# Mutating a minibinder against UPF0201 protein DRN14_06465

The surface covered by this binder combines two exposed loops with parts of two helices, mixing prolines and other nonpolar side chains with polar and charged ones. It belongs to UPF0201 protein DRN14_06465 from Candidatus Thermoplasmatota. All structures and binding effects described here were computed, and none was measured.

Target sequence: MKMCMVKIRIRAPLWPTEDPRAVEEAIRNIFPDAVIRVGEGYVEGVSESLENLRELLRRERIRDAVREALRRCVRGDRIVFEFNKQAATVGRFSLGVGNVPLGDVEVEISGADPEEIIEYLTGKEKAKEKRSDYV

Starting 86-residue binder: GKEKAFKKFLKALKELRKKIKDKEVKKELKEIYDKLKKNGINYIKSKDFAKKMSKLRKLAFKKYGITEPLNKIQKTLDYSFYRVVQ

Here is the predicted structure of the unmutated complex.
């Protein structure tokens, strides 16, 4: 059971020149289990699984960079960050750098210790990786 | 006003298309430009425009990734007057 009891709140701006389905796709490509609602000027979702994001960070080989960035995104008992909305439409995860014309997808992760969340997302599977390499 | 910003947007799309080398992106840009030219500023409010813009944004990202050409495309598509009129 991966990161029991996390709650992931997701919100993205939805501009008049954007297809709502494209913004939903961006969210679901990162959080496939997201329950999504479309409102006036926004798309929001709730997810309970970091599993797909963890896999994306591994496959894209960005774990170290994301670890350092997420440490700066801790706010009290939660982590708040953004990811690139347009990259997500093609299944790529990229931390947002802010100040983009259509905005990015905002994420809030709570329900577990922020450092445990960061280690789950970006830590190397040393025990698993070492067992497969050295056994 | 809005009409001046719309004409600026049309000009920017035309100039952007001249610089784009990818045939699929060029084709989508031309289709959007032609519809804007034909239907005028009110087309921006249509669901069809939103669908075509989102399709173009996704296609451009797929073809160019996070590169300087994509950055230029995104600024042209999304810097325009409809972001300014909020």

Initially, the binder's fourth helix made most of the contacts, spanning target T17 to E25 and target Q86 to V90. Its fifth helix reached target P101 and L102. A script chose each step's mutations and applied them to the reference, meaning the best design so far. Residues below are the binder's unless marked as the target's.

## Step 1: I66L

The predicted consequence of I66L was much weaker binding. I66, in a loop, had only grazed target S94, yet with leucine the binder had no reliable placement. So faint a contact does not explain the loss, and the starting design remained the reference.

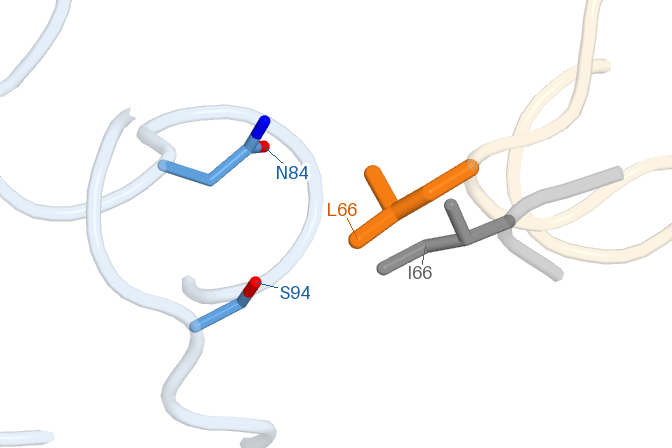
I66L near target N84 and S94, with the old side chain gray, the new one orange and target residues blue. Throughout, dashed lines are the polar contacts of just the one model drawn; the text counts only contacts that most of the models share.

## Step 2: D78K

The D78K substitution sharply reduced predicted affinity and was dropped. D78, on helix 5, had rested against target P101 and L102, while the lysine variant found no convincing pose. A longer, positively charged side chain may fit poorly beside this nonpolar pair.

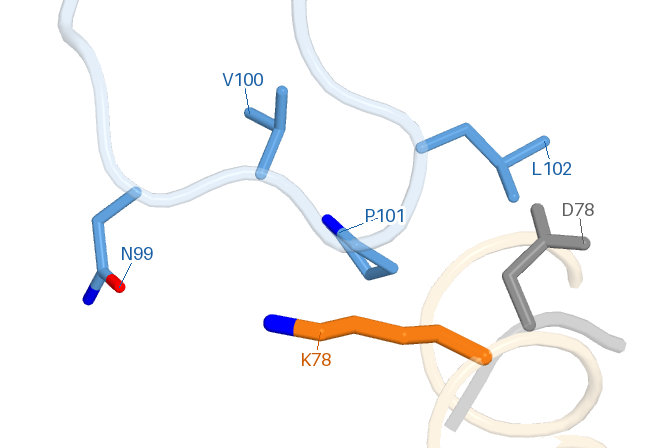
D78K with target N99, V100, P101 and L102.

## Step 3: L70V, V84P and V85P

With L70V, V84P and V85P, predicted binding went up, giving a new reference. None of the original residues had held a steady target contact, and neither did V70 on helix 5. In the tail, however, P84 now lay against target W15, and P85 against target P13, L14, W15 and G41. Proline restricts the backbone and offers a nonpolar ring, which plausibly suits a tryptophan surface, though no mutation was tested alone.

The pose also shifted. N71 and K75 reached target P101, and Q74 gained a hydrogen bond to target T17. R57 lost its bond to that threonine's side chain, and D78 left target P101 and L102.

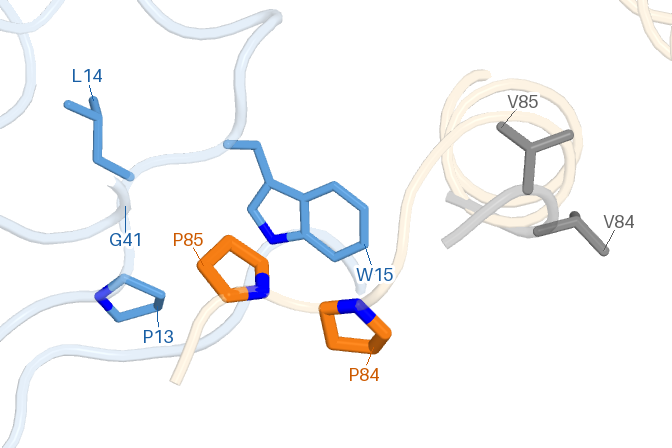
V84P and V85P with target P13, L14, W15 and G41.

## Step 4: Y82M

Y82M resulted in weaker modelled binding and was not kept. Both tyrosine and methionine at this tail position touched target P16, so the contacts alone do not explain the difference. A flat ring may cover proline better than a flexible chain does.

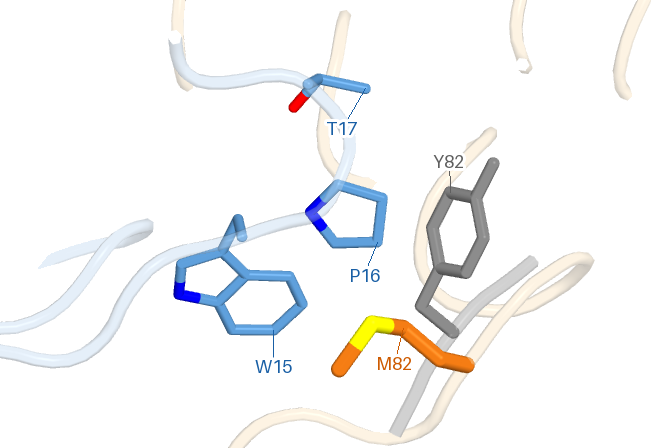
Y82M with target W15, P16 and T17.

## Step 5: S54K, F61K and R83M

Together, S54K, F61K and R83M greatly lowered predicted affinity, leaving the reference unchanged. On helix 4, S54 had hydrogen-bonded to the backbone of target D19, and F61 had covered target A87 and V90. In the tail, R83 had only brushed target W15. The variant could not be placed with confidence. Putting a charge on the nonpolar patch is one possible cause, and crowding the serine's site is another.

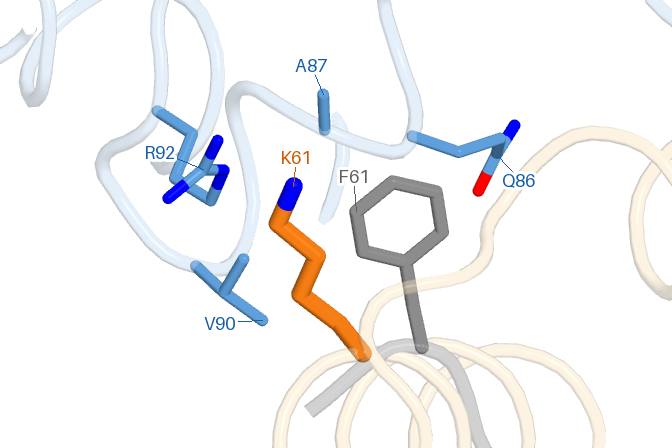
F61K with target Q86, A87, V90 and R92.

## Step 6: I66P

For I66P, computed binding moved upward, and the mutation was carried forward. Neither residue made a lasting target contact. Given that leucine had fared badly here in the starting design, this position may act through the shape of the binder's loop, which proline could help to fix.

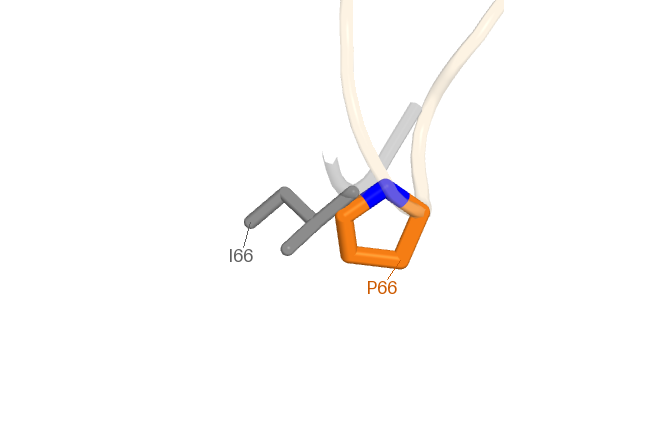
I66P, with no target residue close enough to be drawn.

## Step 7: Q74N

The expected effect of Q74N was far weaker binding, so glutamine stayed. From helix 5, Q74 had hydrogen-bonded to target T17 and leaned on target L102. Asparagine carries the same amide on a shorter arm, and no dependable pose emerged with it. Reach may have mattered in this particular reference.

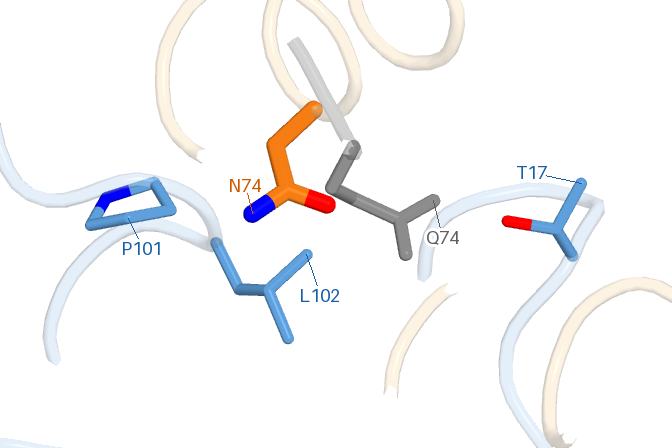
Q74N with target T17, P101 and L102.

## Step 8: D78Q

The D78Q substitution cut predicted affinity steeply and was discarded. D78 by now sat against target W15 and T17, hydrogen-bonding to the threonine. Glutamine, like lysine earlier, left the binder's position uncertain. Both are longer than aspartate and lack its negative charge, so either property could matter.

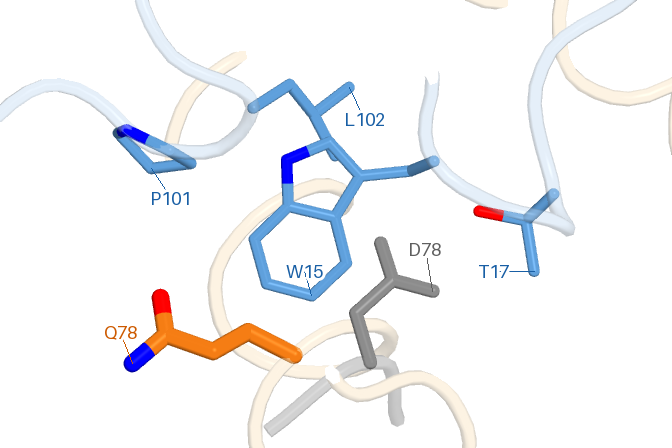
D78Q with target W15, T17, P101 and L102.

## Step 9: K51L, R57K and Y82I

K51L, R57K and Y82I sent predicted binding far downward, and none was retained. On helix 4, K51 had touched target D19, while R57 had bonded to the backbone of target T17 and contacted target Q86 and L102. Y82 had spanned target W15, P16 and T17. No credible complex was obtained. Losing arginine's broad hydrogen-bonding group or tyrosine's ring could each be costly, but the three effects cannot be separated.

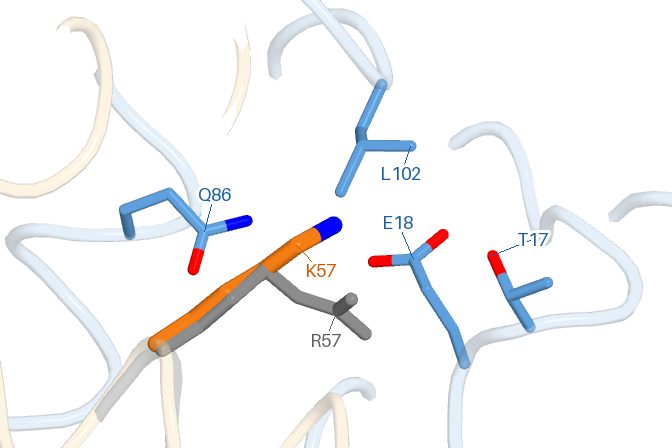
R57K with target T17, E18, Q86 and L102.

## Step 10: Y82R and Q86R

The modelled consequence of Y82R with Q86R was weaker binding, and the reference stood. R82 kept contact with target W15 but gave up target P16 and T17. The binder's last residue, Q86, had made a backbone hydrogen bond to target R11, whereas R86 held no steady contact. Y79 and P84 also left target W15, and D78 stopped packing against target T17. The tail appears to have loosened, through either mutation or both.

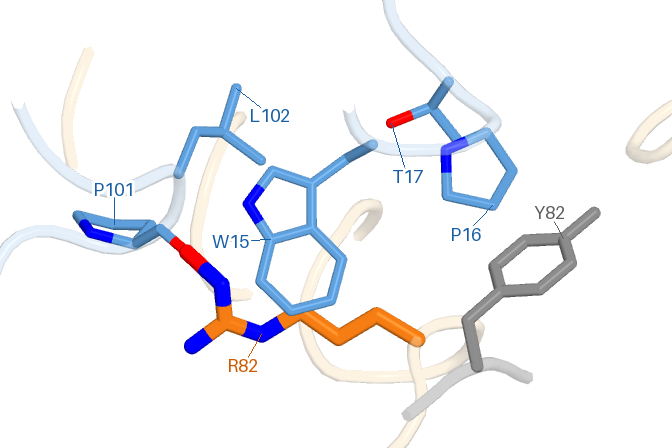
Y82R with target W15, P16, T17, P101 and L102.

## Step 11: S54H and F61L

The S54H and F61L substitutions strongly reduced computed affinity and were set aside. S54 had bonded to the backbone of target D19, and F61 had lain across target Q86, A87 and V90. The variant had no well-defined pose. Histidine may be too bulky for the first site, or leucine too small for the second.

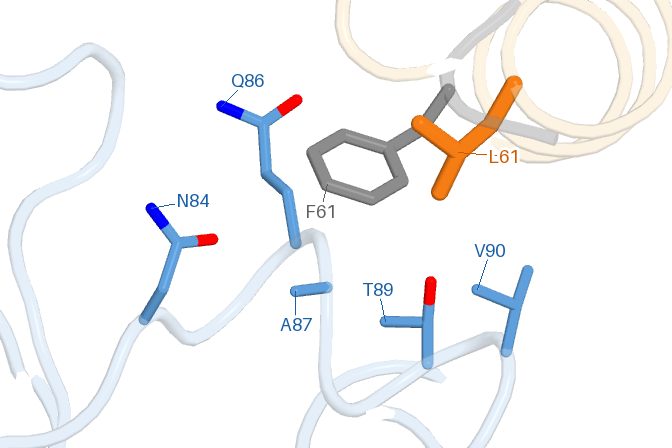
F61L with target N84, Q86, A87, T89 and V90.

## Step 12: L77V, Y79T and Y82D

With L77V, Y79T and Y82D, expected binding fell a long way, so the reference held. On helix 5, L77 had skimmed target T17 and Y79 had pressed on target W15, while Y82 had covered target W15 to T17. No trustworthy arrangement replaced these contacts. Removing two aromatic rings beside the tryptophan is a plausible cause, although valine and threonine are also poor helix formers.

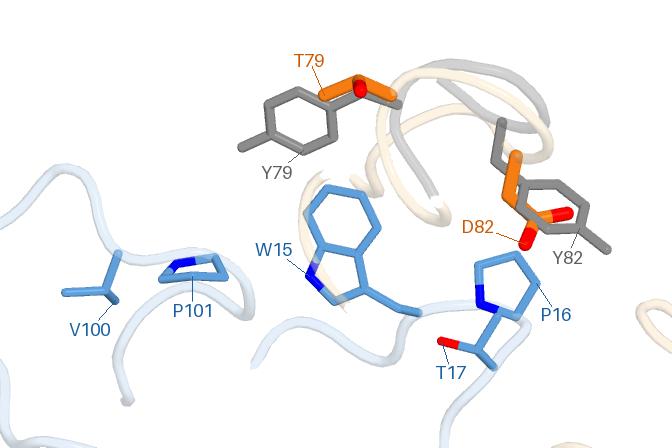
Y82D and Y79T with target W15, P16, T17, V100 and P101.

## Step 13: Y82F

Y82F led to stronger predicted binding and entered the reference. Phenylalanine met the same target residues as tyrosine: W15, P16 and T17. Alongside the methionine result, this suggests that the ring was the useful part. The contacts do not show why removing the hydroxyl helped, but a polar group can be costly to bury.

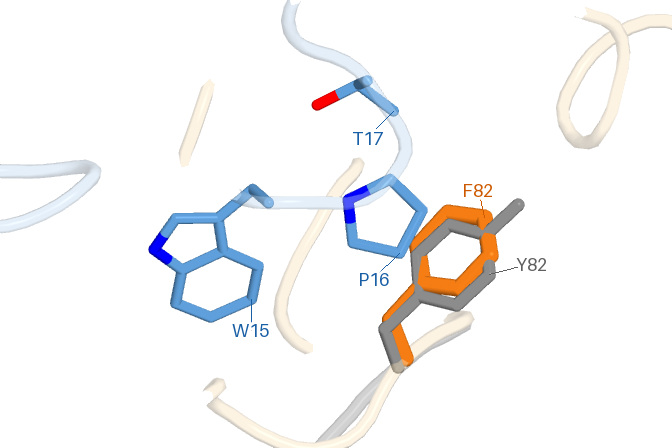
Y82F with target W15, P16 and T17.

## Step 14: M53F, F61V and R83A

The combination of M53F, F61V and R83A lowered modelled affinity greatly and was rejected. Position 53, on helix 4, still only grazed target T17, as did position 83 with target W15. V61 kept target Q86 and V90 but lost A87, consistent with a smaller side chain covering less of the patch. Q74 gained a hydrogen bond to target T17 but left target P101, and D78 lost its packing against target T17. No single mutation can be blamed.

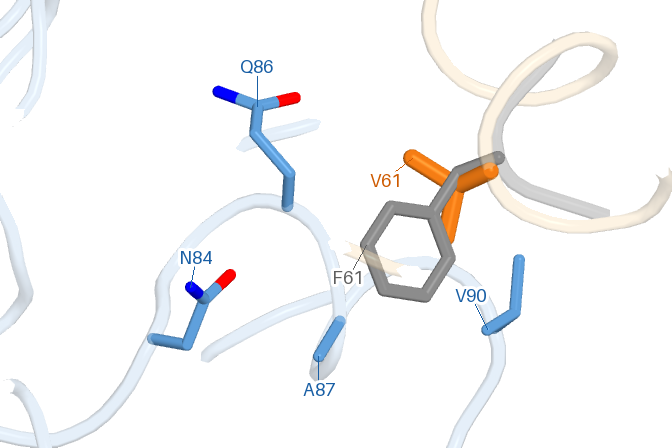
F61V with target N84, Q86, A87 and V90.

## Step 15: L16F and Q74N

For L16F with Q74N, the predicted direction was upward, and both joined the reference. Position 16, on helix 1, had no steady target contact before or after. N74 touched target P101 and L102, just as Q74 had.

Q74N alone had fared very badly in step 7, but there the glutamine was hydrogen-bonded to target T17. This reference lacked that bond, so shortening the side chain may have cost less. F16 might also have altered the binder's internal packing. The contacts do not explain the gain itself.

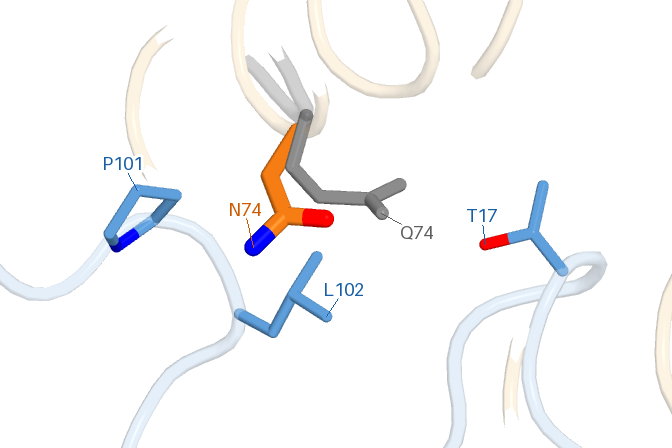
Q74N with target T17, P101 and L102.

## Step 16: R57E and L77F

R57E and L77F brought much weaker predicted binding and were not adopted. R57 had hydrogen-bonded to both the backbone and side chain of target T17 and touched target L102. L77 had also rested on that threonine. The variant did not settle into a clear pose. Glutamate cannot donate arginine's hydrogen bonds, and phenylalanine may have crowded the same spot.

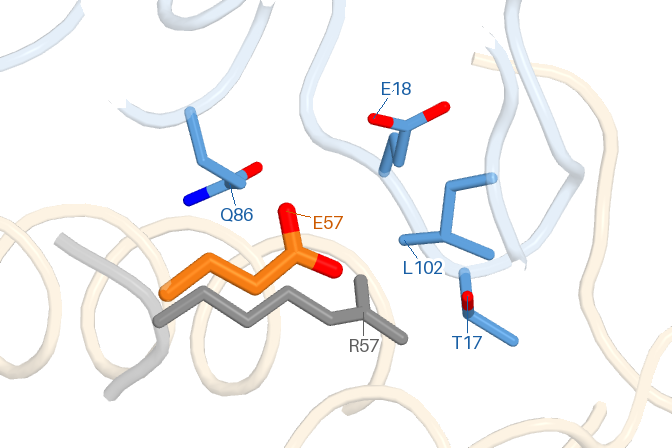
R57E with target T17, E18, Q86 and L102.

## What this target wants from a binder

The best design came from step 15 and carried L16F, I66P, L70V, Q74N, Y82F, V84P and V85P. Its interface was modelled with confidence, and its predicted binding was far better than at the start.

Final binder: GKEKAFKKFLKALKEFRKKIKDKEVKKELKEIYDKLKKNGINYIKSKDFAKKMSKLRKLAFKKYGPTEPVNKINKTLDYSFFRPPQ

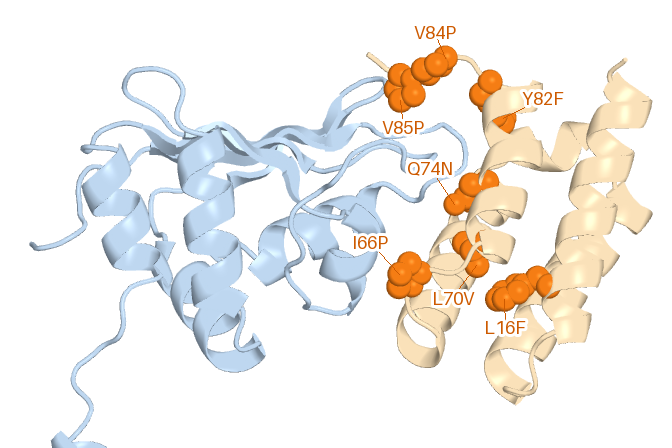
The final complex, with the target pale blue, the binder pale orange and side chains that differ from the start as orange spheres.

The predictions favor a binder that surrounds the target loop from W15 to D19. On one side, that means rings: Y79, P84 and P85 against target W15, and phenylalanine at 82 across target W15 to T17. On the other, it means hydrogen bonds, from a short acidic D78 and a long R57 to target T17, and from a small S54 to the backbone of target D19.

Further out, the preferred design placed a large aromatic F61 on target Q86, A87 and V90, and paired K58 with target E25 in a salt bridge that was never varied. N71, N74, K75 and Y79 gathered around target P101. Away from the interface, proline was favored at 66.

The predictions argue against lengthening D78, giving up the aromatic ring at 82, or putting leucine at 66. They also discourage replacing S54, R57 or F61, although those were only changed alongside other residues. Position 74 depended on its context, so a mutation there is best judged in the design that will carry it.